# Substitutions in a nanobody against a Spo0A C-terminal domain

The nanobody covered a mixed surface on a bacterial protein containing a sporulation initiation factor Spo0A C-terminal domain. Helices offered aromatic and acidic side chains, and neighbouring strands added arginines and a phenylalanine. All structures and binding effects described here were computed, not measured.

Target sequence: MSFKAYVEEILQNEVLSVVRQQGYVLETEICTMICEKYNISLYIVRATLRRIYPEMSLLKRRMSDDLKRFYGLEVKGYPIAYRFFLNFGYDR

Starting nanobody, numbered sequentially rather than by an antibody scheme: QVQLQESGGGLVQAGGSLRLSCAASGNIFKYSGMGWYRQAPGKEREFVAGITGYGRTNYADSVKGRFTISRDNAKNTVYLQMNSLKPEDTAVYYCAVLDLRAYVVGEDYRYWGQGTQVTVSS

The predicted pose of the binder on its target:
């Protein structure tokens, strides 16, 4: 199994587990958890998630400054982070 | 539908303590964030403290070390223990629950309580 495929499998398993329970996931929270749990660089985890999220039937929205502040998710050097959530195929 | 009711506000002298509670009616999603904002007269509503569904906390710099947020998921209740109160803490305190499952623009994912007045006299 390639390293790319390994990271993709981890992300799919972890993200789908969270999304099935709560219907959304915050990029910084899940990526930080995966980085710590699997010892994979945060950059690689985030880049992979941003590439593969459509295959998990998710949409994304940029997190506001207030939302990042509420959760303590302000990361230096990464001013843009996303909330990923279920795609129901509706016009919102 | 989520409806939120704050309690525990009141008048207290500087240096005193208060404990705010916010009970949610209805079925609060386990992983919703819960927290507290406040608004003083003539000012914008500002973040005070937040807690994730799994217990991680965050605080505004102005209250860090004095306020402690906690939650009891069995009771659908969030608490704010406020110690070493200052006159500048005087505000209406609002409970918030964040439902981030919604496909929304802006901040429409927040549910607000009615507010409870906290007044800190010098």
């Amino acid at each position: 199994m390639s390293f790319k495929a390994y990271v993709e499998e981890i992300l799919q398993n972890e993200v789908l587990s969270v999304v099935r329970q709560q219907g959304y996931v915050l990029e910084t929270e899940i990526c930080t958890m995966i980085c710590e749990k699997y010892n994979i660089s945060l950059y690689i985890v985030r880049a992979t998630l941003r590439r593969i999220y459509p295959e998990m039937s998710l949409l994304k929205r940029r997190m506001s400054d207030d939302l990042k502040r509420f959760y303590g998710l302000e990361v230096k050097g990464y001013p843009i982070a996303y909330r990923f959530f279920l795609n129901f195929g509706y016009d919102r | 539908q989520v409806q939120l009711q704050e309690s525990g506000g009141g008048l207290v002298q500087a240096g005193g303590s208060l404990r705010l509670s916010c009970a949610a009616s209805g079925n609060i999603f386990k992983y919703s964030g819960m927290g507290w904002y406040r608004q003083a007269p003539g000012k914008e509503r500002e973040f005070v403290a937040g807690i994730t569904g799994y217990g991680r906390t965050n605080y505004a710099d102005s209250v860090k070390g004095r306020f402690t947020i906690s939650r009891d998921n069995a009771k659908n209740t969030v608490y704010l223990q406020m110690n070493s109160l200052k006159p500048e803490d005087t505000a209406v305190y609002y409970c918030a629950v964040l439902d981030l499952r919604a496909y929304v623009v802006g901040e429409d994912y927040r549910y607000w309580g009615q507010g409870t007045q906290v007044t800190v006299s010098s």

Initially, the binder's framework and CDR2 lay against the target's Phe70 and Tyr71. CDR1 met target Gln21, Gln22 and Tyr24, while CDR3 reached Arg61, Arg83 and Phe85. Each variant was compared with the parent sequence, the best design up to that point.

## Y31R, G35I and R56Y

In CDR1, binder Tyr31 hydrogen-bonded to target Gln21 and Tyr24, and Gly35 grazed Phe70. CDR2's Arg56 formed a salt bridge with target Glu29. The variant's predicted hold on the target was far weaker. No reliable pose emerged, so the cause remained unclear.

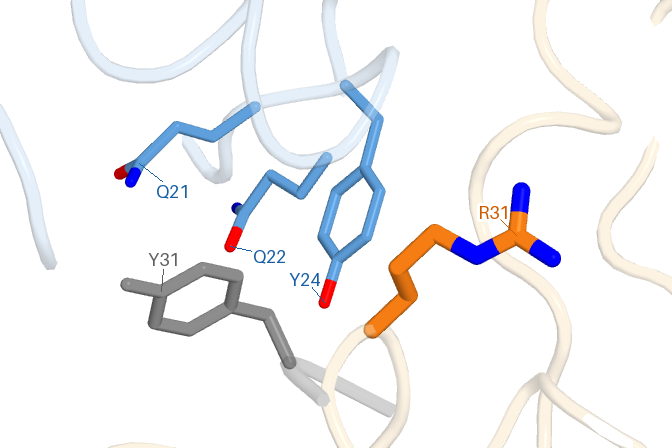
Y31R laid onto the earlier pose near target Gln21, Gln22 and Tyr24, with the old side chain gray, the new one orange and target residues blue. These views use one predicted model apiece and draw its polar contacts as dashes; only those that persist from model to model count as bonds in the text.

## G50A and A102G

Binder Gly50 in CDR2 lightly touched target Phe70, and Ala102 in CDR3 made a backbone hydrogen bond to Arg83. With both substitutions, the modelled complex strengthened, and this became the parent sequence. Ala50 packed on Phe70, Gly102 kept the backbone bond, and binder Asn58 gained a bond to Phe70's backbone. The added methyl may have filled a gap, though neither change was tested alone.

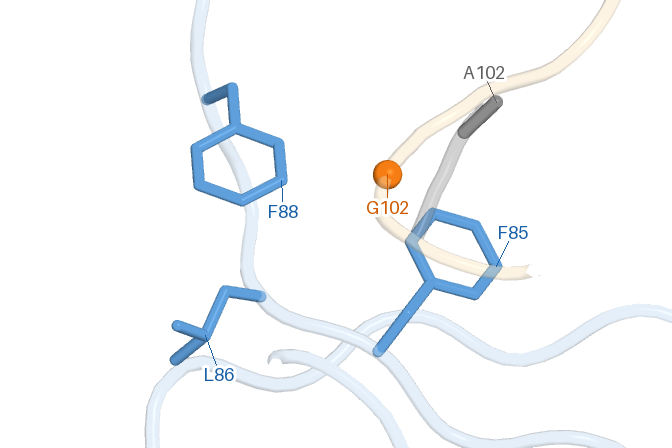
A102G near target Phe85, Leu86 and Phe88.

## G102I, Y103L and R110L

In CDR3, Gly102 bonded to target Arg83, Tyr103 hydrogen-bonded to Arg61 and packed on Phe85, and Arg110 paired with Asp66. The computed verdict was a severely impaired binder. It could not be placed confidently; losing polar partners for target Arg61 and Asp66 together may have contributed.

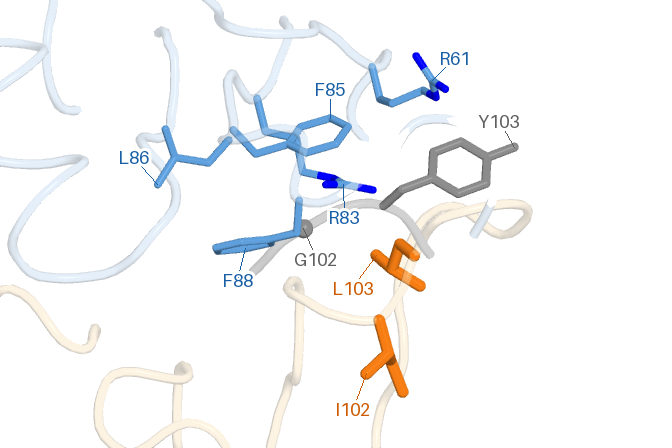
Y103L and G102I near target Arg61, Arg83 and Phe85.

## Y54N and R101Y

CDR2's Tyr54 hydrogen-bonded to target Gln21 and Gln22, while CDR3's Arg101 rested on Gln22 and Tyr24. Predicted affinity turned out far lower. The pose was uncertain, but asparagine probably could not match tyrosine's reach.

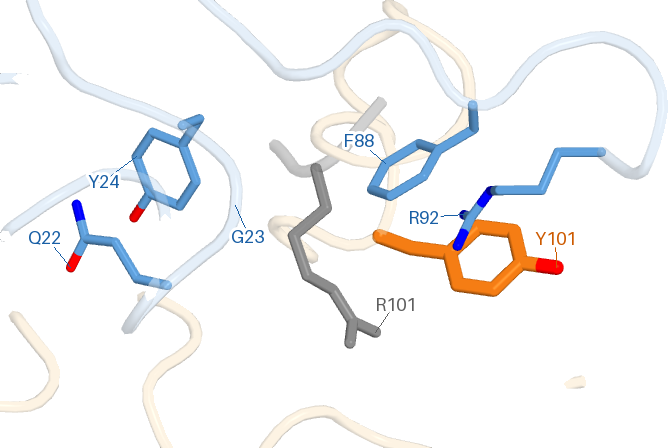
R101Y laid onto the earlier pose near target Gln22, Gly23 and Tyr24.

## Y31N, R56W and G102I

Binder Tyr31 lay on target Gln21 and Gln22, Arg56 paired with Glu29, and Gly102 bonded to Arg83. The predicted hold was stronger, and this variant became the parent sequence.

The pose shifted. Binder Trp56 packed on target Thr28, Glu29 and Tyr71 and hydrogen-bonded to Thr32. Ile102 covered target Gly23, Tyr24 and Phe85, with a backbone bond to Arg61, while Asn31 kept the backbone bond to Tyr24. In the framework, Tyr37 traded target Asp66 for Phe70's backbone. Broader nonpolar packing plausibly outweighed the lost salt bridge, but no substitution could be credited alone. G102I had also appeared in a much poorer variant, so context mattered.

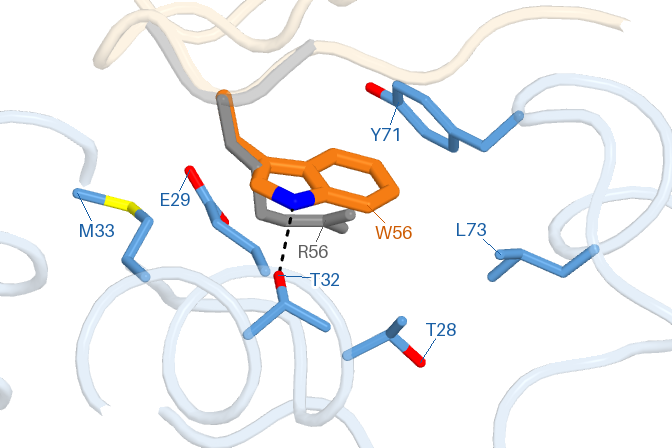
R56W near target Thr28, Glu29, Thr32 and Tyr71, with the old binder laid onto the new pose.

## G33L, Y54I and R110Y

CDR1's Gly33 grazed target Phe70 and Tyr71. Binder Tyr54 now packed on Val18 and Gln21, and Arg110 lay on Phe70 and bonded to Asp66's backbone. Owing to these substitutions, the modelled complex weakened sharply. All the new side chains found packing partners, but binder Asn31 and Thr52 lost their bonds to target Tyr24 and Glu29. Added packing apparently did not compensate.

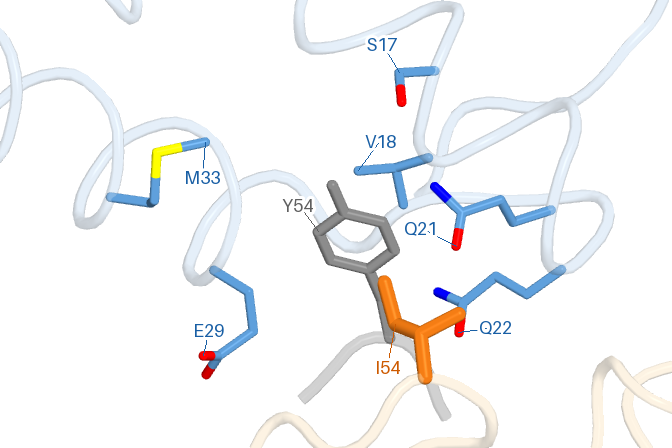
Y54I near target Val18, Gln21 and Gln22.

## N31Q and Y54E

Binder Asn31 touched target Gln22 and Tyr24, and Tyr54 covered Val18 and Gln21. The prediction was a greatly impaired binder. Backbone bonds survived, but Gln31 no longer packed on Tyr24, nor Glu54 on Gln21. Placing a carboxylate against the target's nonpolar Val18 may have been costly.

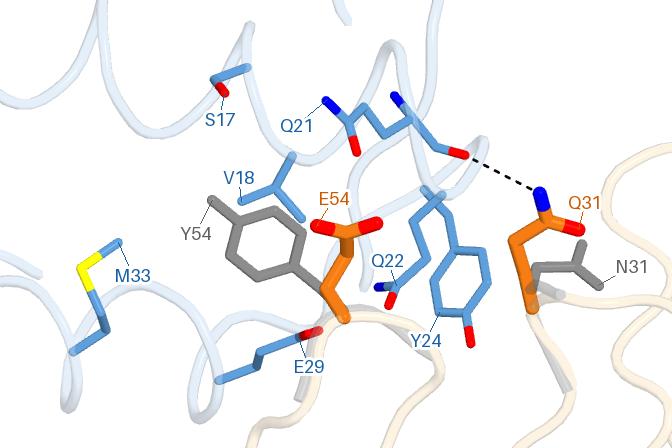
Y54E and N31Q near target Val18, Gln21, Gln22 and Tyr24.

## Y54I and R110Y

Binder Tyr54 sat on target Val18 and Gln21, and Arg110 on Phe70. Computed affinity fell steeply, and no dependable pose was found. The pair was therefore unfavorable even without G33L.

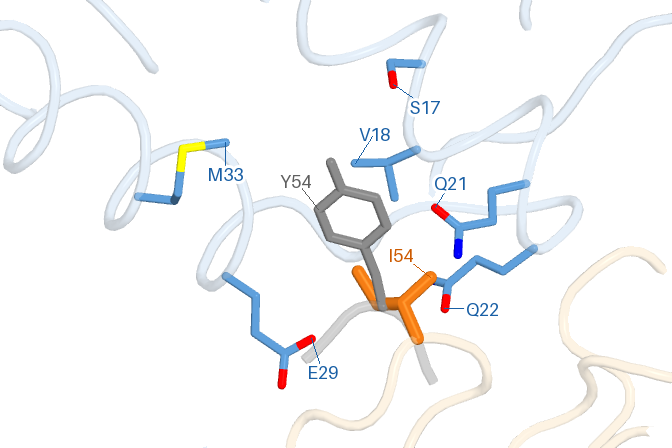
Y54I near target Val18, Gln21 and Gln22.

## Y54E, V97I and Y103F

Binder Tyr54 contacted target Val18 and Gln21; in CDR3, Val97 skimmed Phe70 and Tyr103 packed on Phe85 and Phe88. The expected hold was far weaker, with the binder's placement unresolved. The CDR3 changes were conservative, making Y54E the likelier cause.

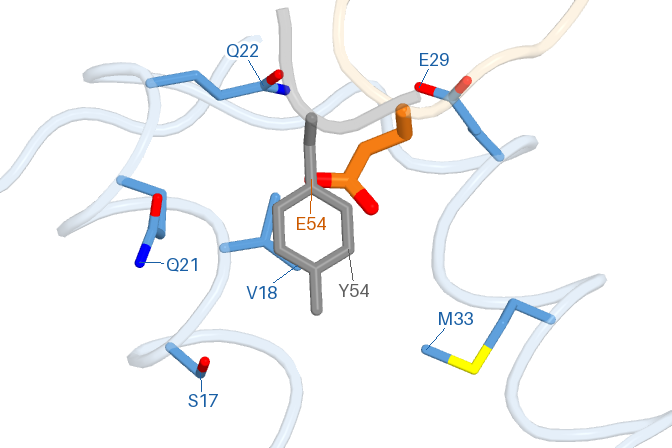
Y54E near target Val18, Gln21 and Gln22.

## Y54H, V97W and L100D

Binder Tyr54 lay against target Val18 and Gln21, Val97 grazed Phe70, and CDR3's Leu100 packed on Tyr24 and Arg83. The modelled complex weakened. Asp100 gained a salt bridge to target Arg83 and hydrogen bonds to Tyr24 and Tyr71, while Trp97 stayed peripheral. However, His54 lost target Gln21, and Ile102 left Tyr24 and Phe85. The new polar contacts may not have repaid the lost packing and the cost of desolvating aspartate.

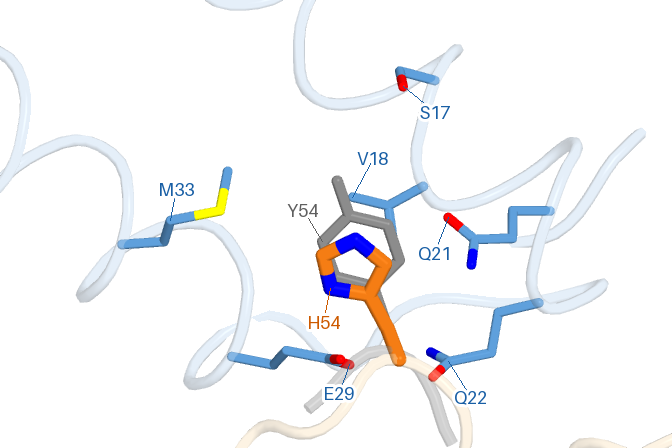
Y54H near target Val18, Gln21 and Gln22.

## T52V and R110G

CDR2's Thr52 hydrogen-bonded to target Glu29 and packed on Tyr71, while Arg110 touched Asp66 and Phe70. The computed verdict was a badly impaired binder, without a trustworthy pose. Valine lacks threonine's hydroxyl, and glycine offers no side chain to cover Phe70; either loss could have mattered.

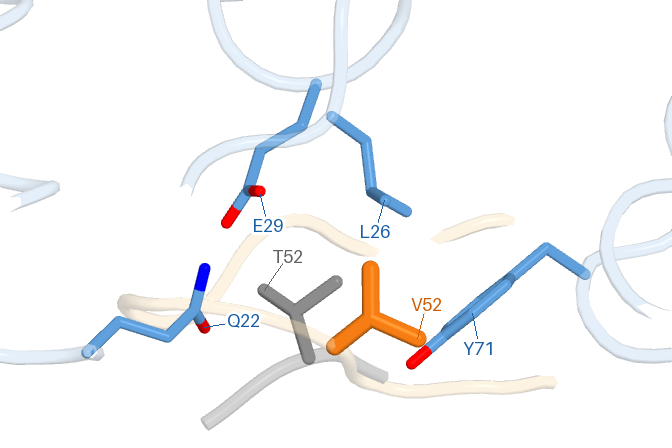
T52V laid onto the earlier pose near target Glu29 and Tyr71.

## I51K, N58D and R110M

In CDR2, Ile51 had only marginal contact with target Tyr71, and Asn58 bonded to the backbone of Tyr71 and Gly72. Binder Arg110 met Asp66 and Phe70. Predicted affinity turned out much lower, and no clear pose formed. Aspartate cannot donate hydrogen bonds as asparagine does, and lysine might have disturbed the nanobody's own packing.

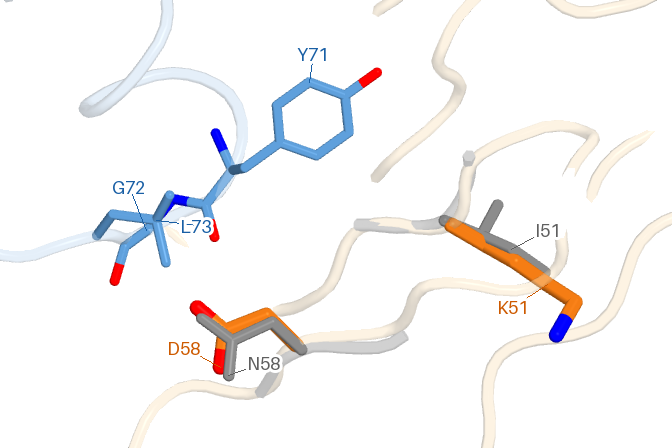
N58D and I51K laid onto the earlier pose near target Tyr71, Gly72 and Leu73.

## M34T, T52D and I102F

CDR1's Met34 grazed target Phe70, Thr52 bonded to Glu29, and Ile102 covered Gly23, Tyr24 and Phe85. The predicted hold was far weaker. Thr34 remained marginal, Asp52 kept only target Tyr71, and Phe102 made no lasting contact. Binder Asn31 also lost Gln22 and Tyr24. Repulsion between Asp52 and the target's Glu29 was one plausible cause.

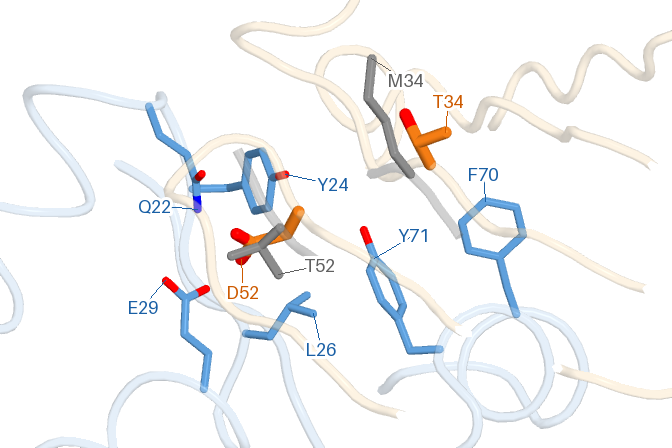
T52D and M34T near target Glu29, Phe70 and Tyr71.

## G53N, Y103M and R110V

CDR2's Gly53 made a backbone bond to target Gln22, Tyr103 packed on Phe85 and Phe88, and Arg110 met Asp66 and Phe70. The modelled complex was about as stable as before, and the parent sequence stayed. Asn53 added packing on Gln22, Met103 moved to target Tyr24 and Arg83, and Val110 retained Phe70. Arginine thus appeared dispensable at binder position 110 in this combination.

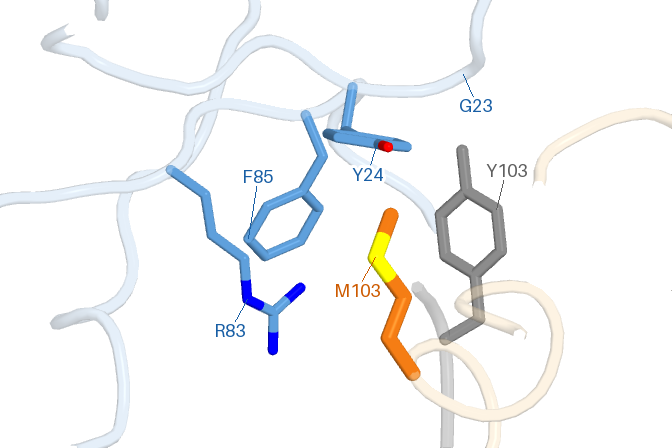
Y103M near target Tyr24, Arg83 and Phe85, with the old binder laid onto the new pose.

## L100F, I102L and D108E

In CDR3, Leu100 touched target Tyr24 and Arg83, Ile102 covered Gly23, Tyr24 and Phe85, and Asp108 had no persistent partner. The prediction was a roughly equivalent binder, which was not carried forward. Phe100 kept Tyr24, Leu102 lost steady contact, and Glu108 brushed target Ser64 and Leu67. The contacts did not explain why these losses were tolerated.

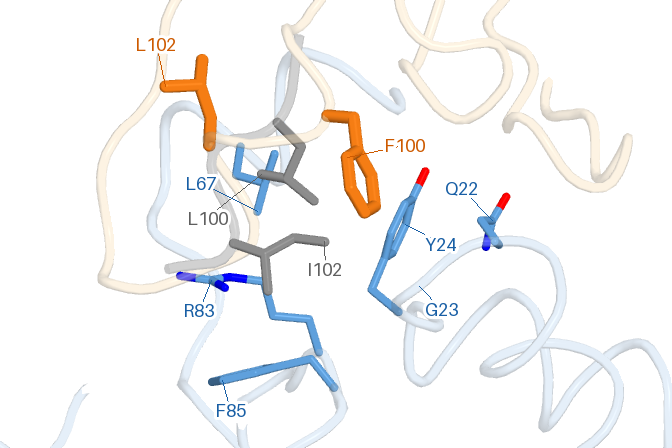
L100F and I102L near target Tyr24, Arg83 and Phe85.

## N58S, L98T and R110I

Binder Asn58 bonded to the target backbone at Tyr71 and Gly72, while CDR3's Leu98 and Arg110 packed on Phe70. Computed affinity was essentially unchanged, and the parent sequence was retained. Ser58 kept the Tyr71 bond, and Thr98 and Ile110 both stayed on Phe70, probably preserving enough of the original arrangement.

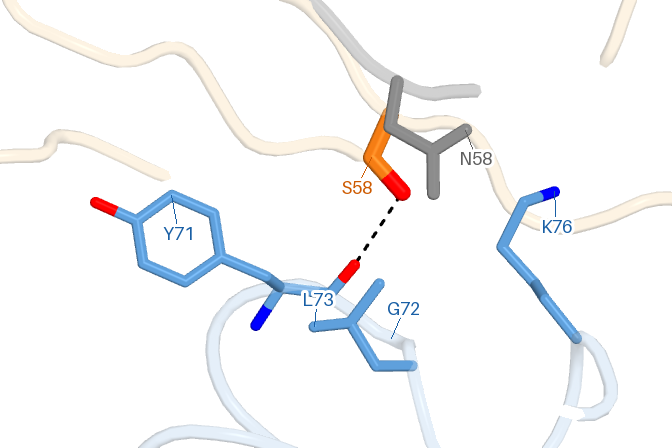
N58S near target Tyr71, Gly72 and Leu73.

## The resulting design

The best design carried Y31N, G50A, R56W and A102I, the last reached through glycine. It had a confidently modelled interface and was predicted to bind far better than the starting nanobody.

Final sequence: QVQLQESGGGLVQAGGSLRLSCAASGNIFKNSGMGWYRQAPGKEREFVAAITGYGWTNYADSVKGRFTISRDNAKNTVYLQMNSLKPEDTAVYYCAVLDLRIYVVGEDYRYWGQGTQVTVSS

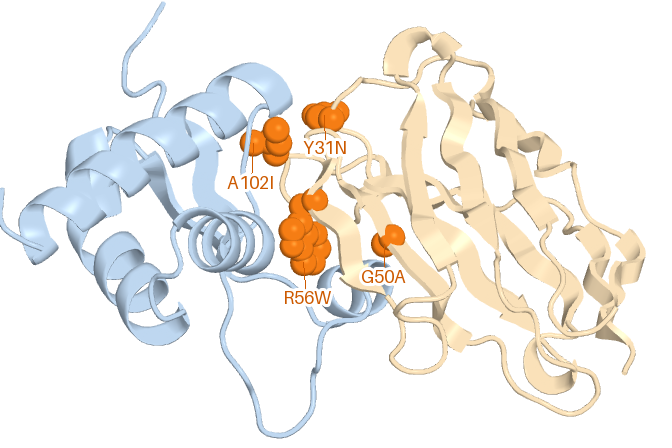
The final complex, with the target pale blue, the binder pale orange and side chains differing from the start as orange spheres.

## What the target wants from a binder

The predictions favored nonpolar and aromatic cover over target Phe70 and Tyr71, supplied by binder Tyr37, Phe47, Ala50, Trp56 and Leu98. They also favored neutral hydrogen-bonding groups: Thr52 facing target Glu29, asparagine or serine at 58 facing Tyr71's backbone, and Asn31 bonding through its backbone to Tyr24. Binder Tyr54 suited target Val18 and Gln21, and every variant replacing it fared worse, although it was never changed alone.

CDR3 appeared more forgiving. Hydrophobic side chains at binder positions 100, 102 and 103 suited the region around target Tyr24, Arg83 and Phe85. At 110, valine and isoleucine were tolerated against Phe70, whereas leucine, methionine, tyrosine and glycine appeared only in much poorer variants.

The predictions argued against acidic residues at binder positions 52, 54, 58 and 100, even where a salt bridge formed. Because substitutions always came in groups, these preferences remain inferences.